The target is the MobA-like NTP transferase domain-containing protein from Marinitoga.

Target sequence: MKILGVILAAGLSTRFKDNKLLFEYNGKALLQWTIDLLNKFDIDKLMIVNEKWKSIKKNFDYNNFKIIENPDYKNGISSSVKEAIKFALKYDYESMLIFLGDMPLIPKTVVTTILNSTSEKPIIAPYYKDKKGFPTLIKKPLFYDILNIHGDSGVKQIIKNNPEFVEKINVDYPEVTVDFDYKLEV

Starting minibinder: MEELMKVENFLMQAFTLLITYVLAQGGDKEGVRKFLRKHPKLREIYKRMVEVVKRFDRGEITLEEALRLAEKDLEEWRRLFEEVVRRLQ

A model of the two together, with the target as the first chain:
């Protein structure tokens, strides 16, 4: 199966969050952790960014990635998924493995488990205690359905309406659900 | 841009201690919120650190004042966090 690895890095575009990807965690920028994780796998790699990428790109080692700017990123994360789908269709990928740029703790073993899955279900995702995590694998049969959904609820709406589409991989890694949202409402 | 990051870095360090501990205990992101709810003095310091970032971002305090407040809050955070973790062992 021809798989495209995708990092969504454009949807972090609130003024306050624009610099989050540069914050260092254990000596690396947050985004660099996700870049380095995906580089451990021999799959084609795409990153969806916004226009601020030009000013921050020098801080990252991304040589193995194709880069696409999403001009519509302010419409939400679904717009970045749609840009990735357009790329995947253009170059005949059969699935996309979706990562978020602000989730630096995703275990390699979770990624390996998803990539080795033999499930025929169109969505494969890790779950920790019934909470869906990342990365999420989305297969080509759903690409056009996602493109036709209005608003920012695309993949979530499909899952809500079609729970049988999801192969749930139960994992003992809460990290699959942890984005670095350090400005907690407390 | 670089100025806001300098202030946020103190909050990020506090978050890193917290998330690392909670994950080591088998918790998740909601476990972070639950931990803070169970430890009101830690929660109050964390709220103060978030507010310092917001006040600087709104232009209400200078960079120097924001850095001073953030550094002081992180020092207090580390001291109390270590004490709380020790008592839980």
């Amino acid at each position: 199966m021809k798989i495209l690895g995708v990092i969504l890095a454009a949807g972090l575009s609130t003024r306050f969050k624009d610099n989050k990807l540069l914050f260092e965690y254990n000596g690396k920028a947050l985004l660099q952790w996700t870049i380095d994780l995906l580089n451990k796998f021999d799959i084609d790699k795409l990153m969806i960014v916004n226009e601020k990428w030009k000013s921050i790109k020098k801080n990252f080692d991304y040589n193995n990635f194709k880069i696409i700017e999403n001009p519509d990123y302010k419409n939400g994360i679904s717009s970045s998924v749609k840009e990735a789908i357009k790329f995947a269709l253009k170059y005949d990928y059969e699935s996309m493995l979706i990562f978020l740029g602000d989730m630096p703790l995703i275990p390699k073993t979770v990624v390996t488990t998803i990539l080795n899955s033999t499930s025929e279900k169109p969505i494969i995702a890790p779950y920790y205690k019934d909470k869906k995590g990342f990365p999420t694998l989305i297969k080509k049969p759903l690409f056009y359905d996602i493109l036709n959904i209005h608003g920012d609820s695309g993949v979530k709406q499909i899952i809500k309406n079609n729970p049988e589409f999801v192969e749930k991989i139960n994992v003992d890694y809460p990290e699959v659900t942890v984005d670095f949202d350090y400005k907690l409402e407390v | 841009m670089e100025e806001l990051m300098k202030v946020e870095n103190f909050l990020m360090q506090a978050f890193t201690l917290l998330i690392t501990y909670v994950l080591a205990q088998g918790g998740d992101k909601e476990g972070v919120r639950k931990f803070l709810r169970k430890h009101p003095k830690l929660r109050e310091i964390y709220k103060r650190m978030v507010e310092v970032v917001k006040r600087f971002d709104r232009g209400e305090i200078t960079l120097e004042e924001a850095l001073r407040l953030a550094e002081k809050d992180l020092e207090e955070w580390r001291r109390l966090f270590e004490e709380v973790v020790r008592r839980l062992q």

All structures and binding effects described here are computed rather than measured.

## Mutant 1: Leu4Phe + Leu36Asp + Arg43Pro

In the starting binder, our first template, Leu4 rests on target Phe16, Leu36 grazes target Leu184 and Val186, and Arg43 lies against Val186, hydrogen-bonding to its backbone. This mutant is predicted to underperform the template by a wide margin.

It has no reliably modelled binding position. Proline may disrupt helix 3, and aspartate puts a charge beside nonpolar side chains, but their effects cannot be separated.

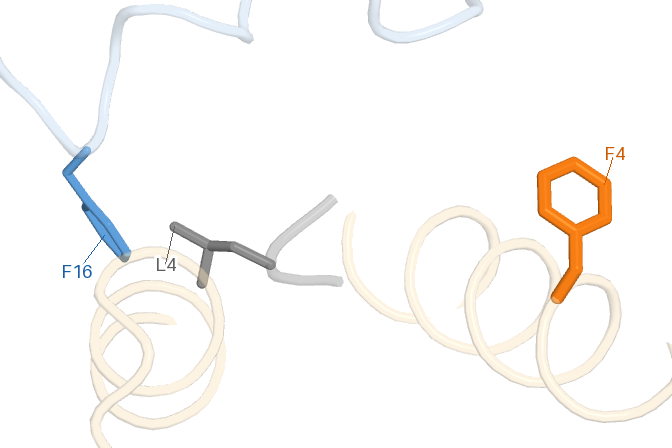
Leu4Phe near target Phe16, overlaid on the template's pose, with the old side chain gray, the new one orange and the target blue. In every panel, a dashed line is a polar contact in that particular model; the text follows the consensus of the predictions, so the two can differ.

## Mutant 2: Phe15Asn

Binder Phe15, on helix 1, sits among target Phe180, Tyr182 and Leu184. With asparagine here, the binder is expected to bind far less strongly.

No convincing complex emerges. A small polar amide probably cannot replace the broad hydrophobic face of the ring.

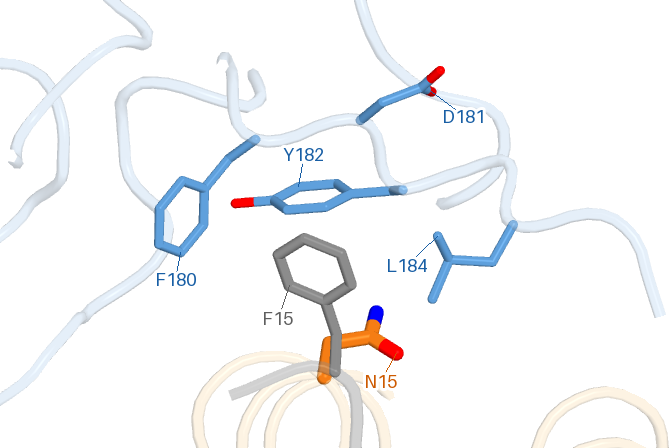
Phe15Asn with target Phe180, Asp181, Tyr182 and Leu184.

## Mutant 3: Leu11Val

One helical turn earlier, binder Leu11 touches target Tyr182 and Lys183. Predicted affinity with valine is improved, and this mutant becomes the template.

Val11 keeps only the Tyr182 contact. Binder Glu8 trades its salt bridge with target Lys183 for a hydrogen bond to Tyr182. Binder Lys29 loses its salt bridge with target Asp181 but bonds to the backbone of target Asp179, and binder Arg33 reaches target Val186. The shorter side chain may let its neighbours settle more comfortably.

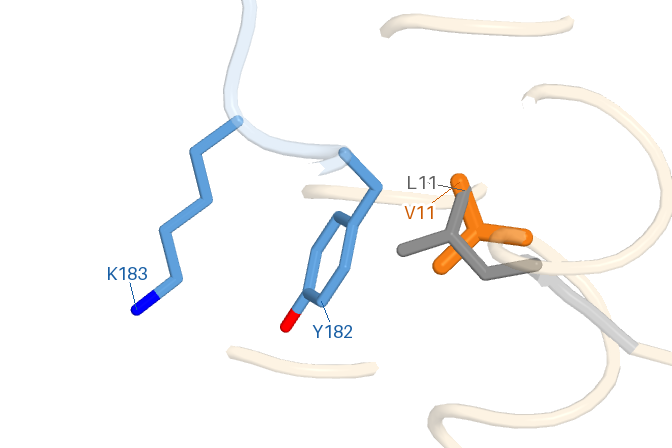
Leu11Val with target Tyr182 and Lys183.

## Mutant 4: Val11Leu + Ile19Met + Val50Met

Binder Val11 and Val50, on helices 1 and 3, both meet target Tyr182, while binder Ile19 rests on target Val178. The mutant is computed to fall far short of the template.

Leu11 and Met19 keep those partners, but Met50 only skims Tyr182. The contacts just gained by binder Lys29 and Arg33 disappear, although binder Asp57 pairs with target Arg15. Undoing Leu11Val probably explains part of the loss.

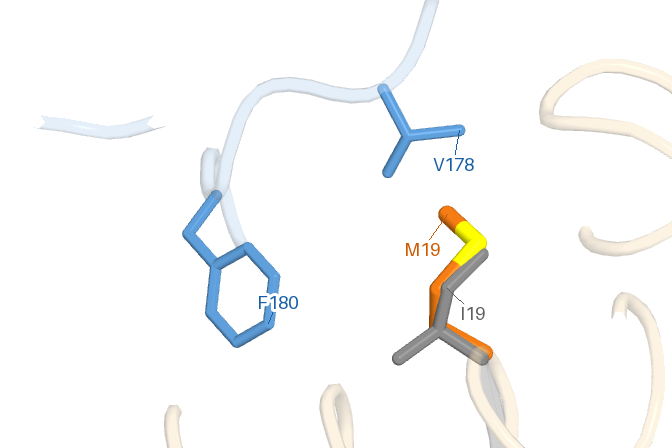
Ile19Met with target Val178 and Phe180.

## Mutant 5: Leu23Phe

Binder Leu23, late in helix 1, lies against Pro174 and Glu175 in a target helix. With phenylalanine, predicted binding is much weaker.

The ring touches target Leu105, Glu175 and Val178, while binder Ile19 loses Val178. The extra bulk may push a useful neighbour off its partner.

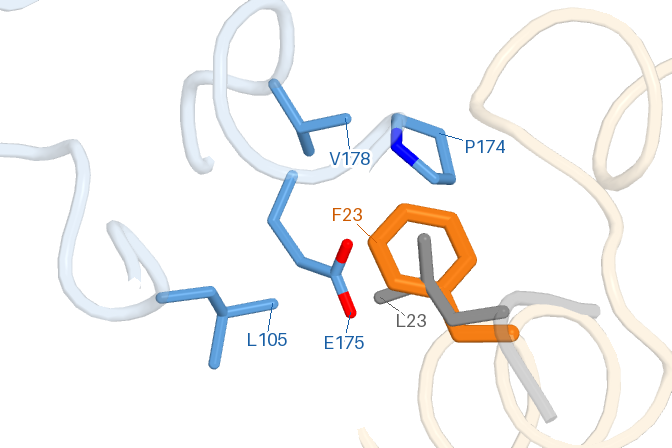
Leu23Phe with target Leu105, Pro174, Glu175 and Val178.

## Mutant 6: Thr16Lys + Leu36Phe + Asp57Ala

Binder Thr16 contacts target Tyr25, Leu36 contacts target Val186, and Asp57 brushes target Phe16. Modelled affinity for this combination is severely compromised.

Each new side chain meets the same partner, yet binder Met12 loses target Phe180 and Tyr182, and binder Lys29 loses its backbone hydrogen bond. The larger residues may shift the binder, though no single substitution can be blamed.

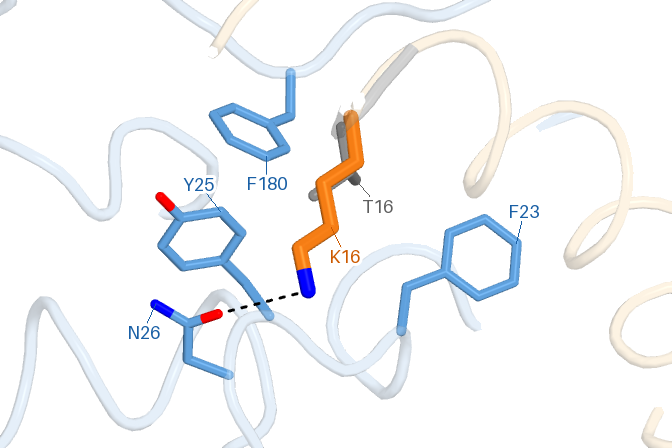
Thr16Lys with target Phe23, Tyr25, Asn26 and Phe180.

## Mutant 7: Met12Tyr

Binder Met12 lies in an aromatic patch formed by target Phe23, Phe180 and Tyr182. The tyrosine mutant roughly matches the template in predicted binding and is not carried forward.

Tyr12 keeps target Phe23 and Tyr182 and exchanges Phe180 for Lys20. A ring apparently fits, with gains and losses cancelling.

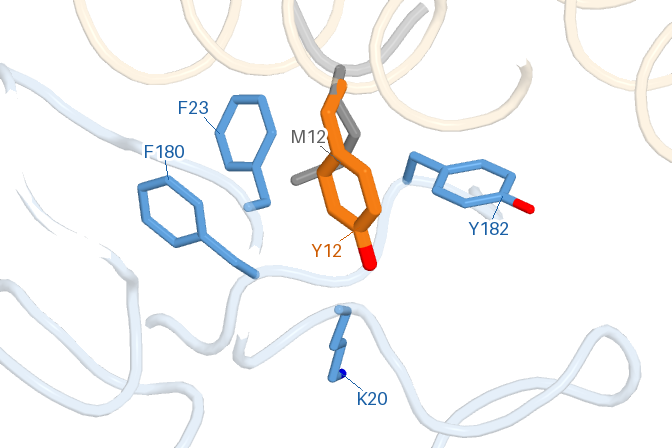
Met12Tyr with target Lys20, Phe23, Phe180 and Tyr182.

## Mutant 8: Glu8Lys + Ile19Lys + Arg33Trp

Binder Glu8 hydrogen-bonds to target Tyr182, close to the like charge of target Asp18. Binder Ile19 and Arg33 touch target Val178 and Val186, respectively. With these substitutions, the binder is expected to bind far more weakly.

Its placement becomes uncertain. Any relief of repulsion at position 8 is presumably outweighed by a disturbed hydrogen bond, a charge against Val178 or the bulk of tryptophan.

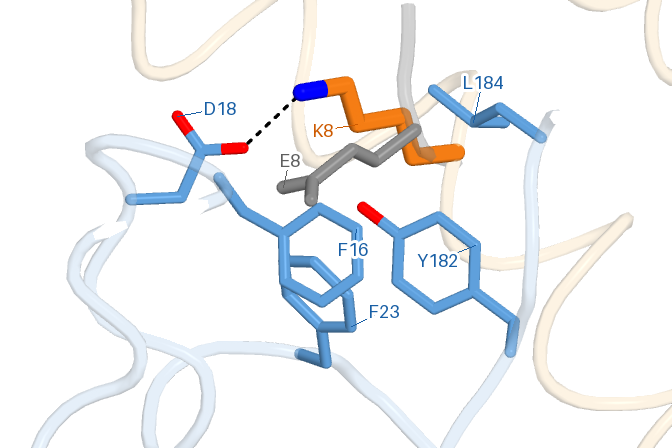
Glu8Lys with target Phe16, Asp18, Phe23, Tyr182 and Leu184.

## Mutant 9: Gly26Val

Binder Gly26, in the loop after helix 1, hydrogen-bonds through its backbone to target Tyr128. Predicted affinity with valine drops sharply.

No dependable bound arrangement is found. Glycine allows backbone angles that strain valine, so the loop may need it to turn.

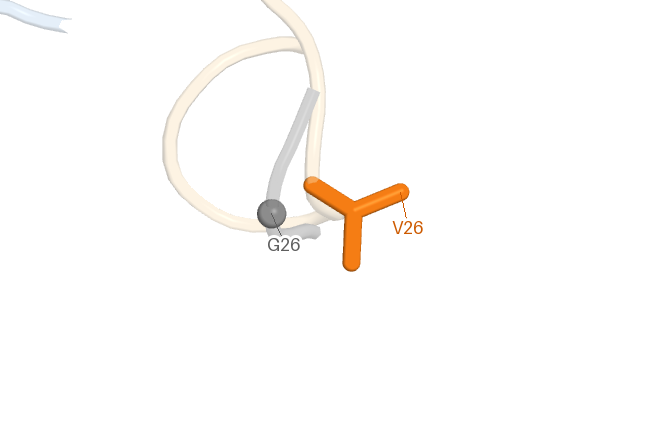
Gly26Val, with no target residue near enough to draw.

## Mutant 10: Lys54Asp

Binder Lys54, on helix 3, has no consistent partner on the target. The aspartate mutant is predicted to outperform the template and replaces it.

Asp54 forms a salt bridge with target Lys183. Reversing the charge plausibly turns mild repulsion into attraction.

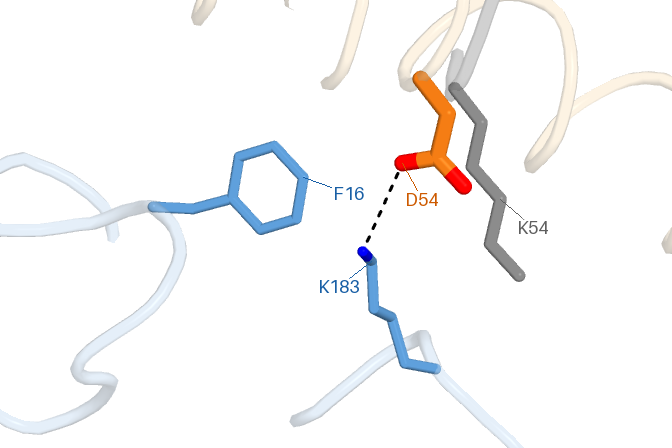
Lys54Asp with target Phe16 and Lys183.

## Mutant 11: Phe15Tyr + Asp54Glu + Asp57Glu

Binder Phe15 nestles against target Phe180, Asp181, Tyr182 and Leu184. Binder Asp54 pairs with target Lys183, and Asp57 rests on target Phe16. After these conservative substitutions, computed binding is far weaker.

Tyr15 keeps the ring's contacts and hydrogen-bonds to the backbone of target Asp179, while binder Lys29 loses its own bond there. Both glutamates make only glancing contact, though binder Asp28 gains a salt bridge with target Lys131. The hydroxyl may compete with Lys29, and losing the Lys183 pairing may add to the cost.

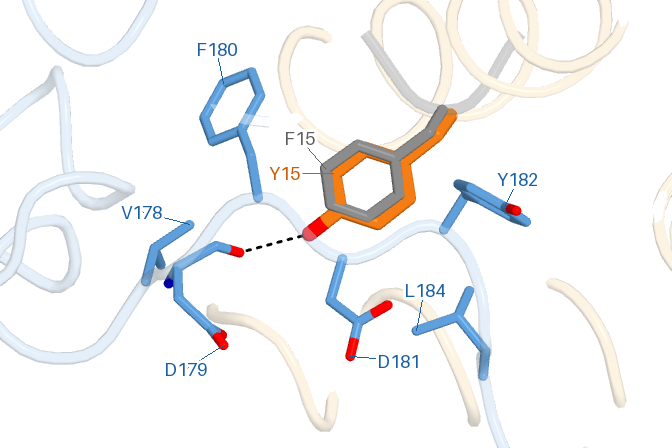
Phe15Tyr with target Asp179, Phe180, Asp181, Tyr182 and Leu184.

## Mutant 12: Met12Tyr + Phe15Tyr + Asp57Glu

Binder Met12 and Phe15 share target Phe180 and Tyr182, while Asp57 touches target Phe16. Expected affinity for this set is greatly reduced.

Tyr12 misses Phe180, Glu57 scarcely reaches Phe16, and Tyr15 again replaces binder Lys29 at the backbone of target Asp179. Met12Tyr alone is about neutral in mutant 7, so suspicion falls on the other two substitutions, which remain unseparated.

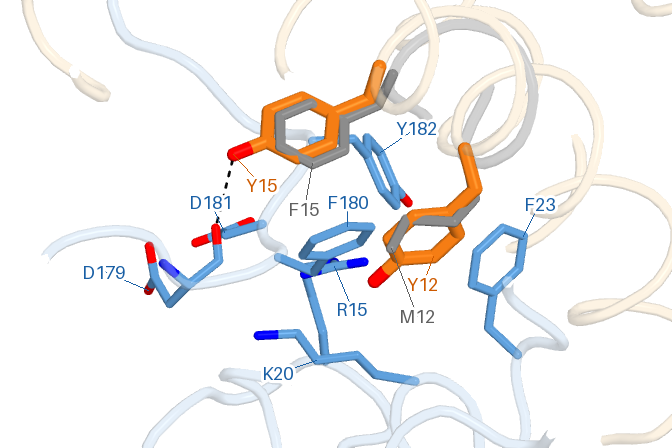
Phe15Tyr + Met12Tyr with target residues including Phe23, Asp179, Phe180 and Tyr182.

## Mutant 13: Phe15Glu

Binder Phe15 covers the target loop at Phe180, Asp181, Tyr182 and Leu184. The glutamate mutant is predicted to trail far behind the template.

It cannot be placed on the target with confidence. Glutamate removes the ring and would bring negative charge near target Asp179 and Asp181, both likely penalties.

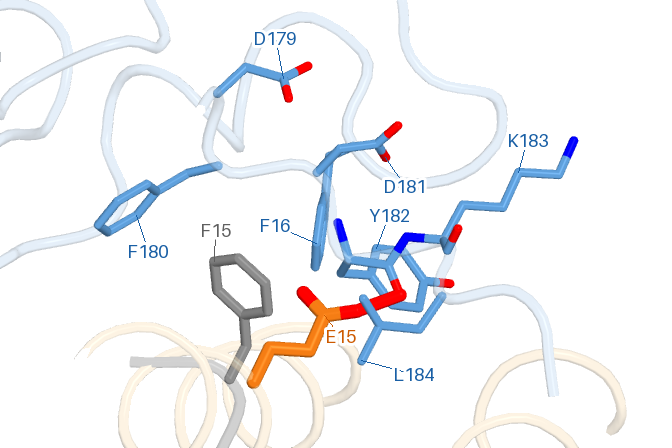
Phe15Glu with target Phe16 and the stretch from Asp179 to Leu184.

## Mutant 14: Glu2Ser + Met12Phe + Val32Ala

Binder Glu2 has no lasting target contact, Met12 touches target Phe23, Phe180 and Tyr182, and Val32 grazes target Leu184. With these substitutions, the binder is predicted to bind more strongly, and all three enter the template.

Phe12 sits against target Phe23, Leu30 and Phe180, while Ser2 and Ala32 add no contacts. Along helix 1, Thr16 gains target Phe180, Thr20 gains target Tyr25 and Leu23 gains target Val178. Binder Lys29 loses its backbone hydrogen bond, so that bond appears dispensable. Phenylalanine, lacking tyrosine's hydroxyl, may fit this nonpolar patch better, but its contribution is not isolated.

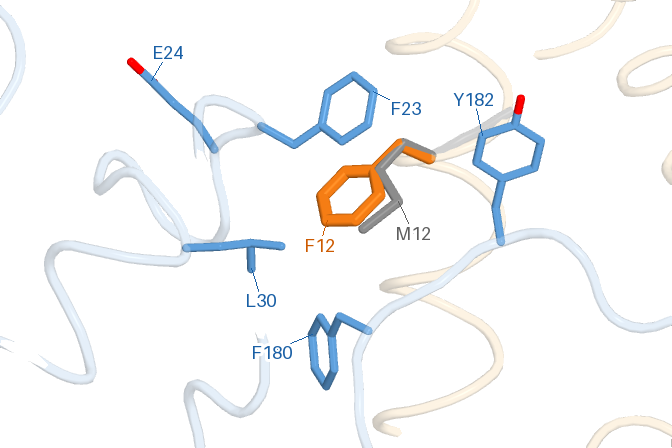
Met12Phe with target Phe23, Glu24, Leu30, Phe180 and Tyr182.

## Mutant 15: Val53Ile

Binder Val53, on helix 3, just reaches target Tyr182. Modelled affinity with isoleucine is reduced.

Ile53 presses against target Phe16 and Tyr182, but binder Val50 loses Tyr182 and binder Lys29 loses target Leu184. The added carbon may act as a wedge.

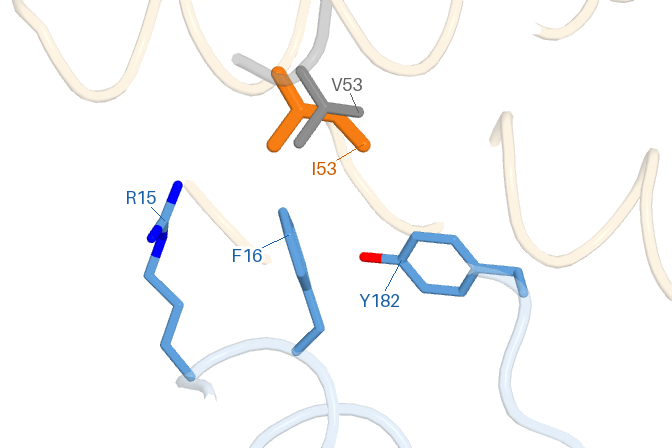
Val53Ile with target Arg15, Phe16 and Tyr182.

## Mutant 16: Ile19Met + Leu36Gly + Asp54Ser

Binder Ile19 touches target Val178 and Phe180, Leu36 touches target Val186, and Asp54 has no steady partner in this template. The mutant is computed to underperform the template badly.

Met19 keeps only Val178, and neither Gly36 nor Ser54 holds a contact. Binder Met5 and Leu23 lose target Asn19 and Val178, respectively. Thinner hydrophobic packing is a plausible cause, and glycine may also loosen helix 2.

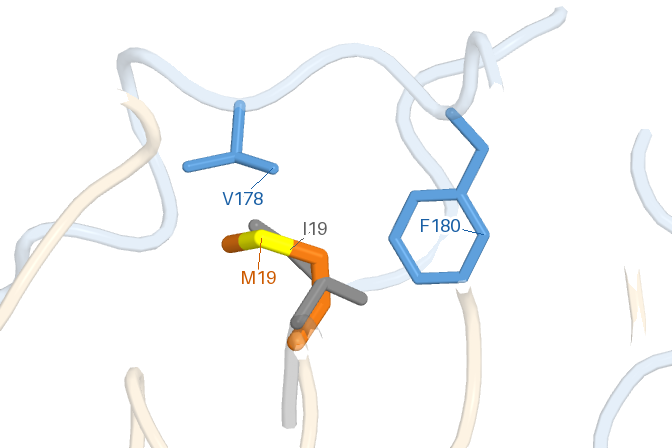
Ile19Met with target Val178 and Phe180.

## Mutant 17: Asn9Met + Phe15Arg + Leu23Ala

Binder Asn9 brushes target Phe23, Phe15 sits on the loop around target Tyr182, and Leu23 meets target Pro174, Glu175 and Val178. So altered, the binder is expected to bind much less strongly.

Met9 lies against target Phe23 and Glu24. Arg15 bonds to the backbone of target Asp181 but gives up Phe180, and Ala23 hardly reaches the surface. Binder Glu8 loses its hydrogen bond, and Ile19 loses target Val178. The new contacts probably cannot repay the lost hydrophobic packing.

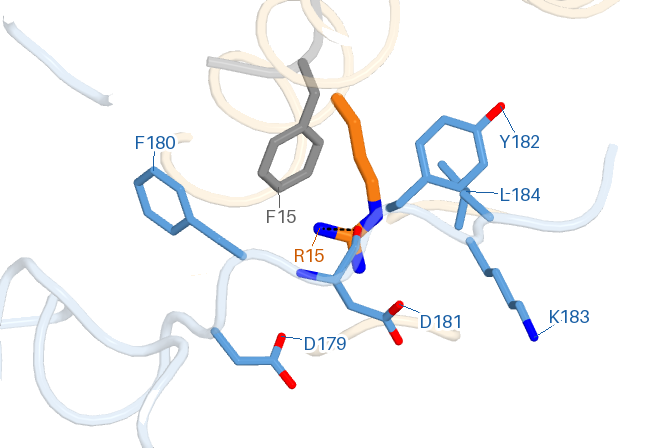
Phe15Arg with target residues Asp179 through Leu184.

## The final template and the target's preferences

The best design is mutant 14, which carries Glu2Ser + Leu11Val + Met12Phe + Val32Ala + Lys54Asp relative to the starting binder and is predicted to bind far better than it.

Final sequence: MSELMKVENFVFQAFTLLITYVLAQGGDKEGARKFLRKHPKLREIYKRMVEVVDRFDRGEITLEEALRLAEKDLEEWRRLFEEVVRRLQ

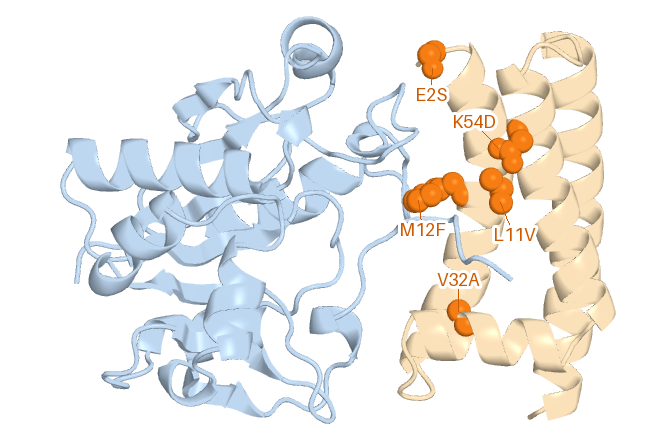
The final complex, with the target pale blue, the binder pale orange and side chains that differ from the start as orange spheres.

The predictions favor a largely hydrophobic face on binder helix 1, laid against target Phe23 and the target loop from Val178 to Leu184. On that face they prefer phenylalanine at 15, compact valine at 11 and leucine at 23. Phenylalanine at 12 and isoleucine at 19 also look suitable, although that evidence comes from combined substitutions.

Around this core, the favored binder keeps Gly26 in its loop and Leu36 against target Val186. Its Glu8 and Tyr46 hydrogen-bond to target Tyr182, while its Asp28, Lys29 and Asp57 pair with target Lys131, Asp179 and Lys17, respectively. Aspartate is preferred to lysine at binder position 54, though its salt bridge does not persist in the final model.

The predictions argue against polar or charged replacements for binder Phe15, valine at 26, and extra bulk at 23 or 53. A larger side chain can gain contacts of its own while costing its neighbours theirs, so judge each substitution across the whole interface.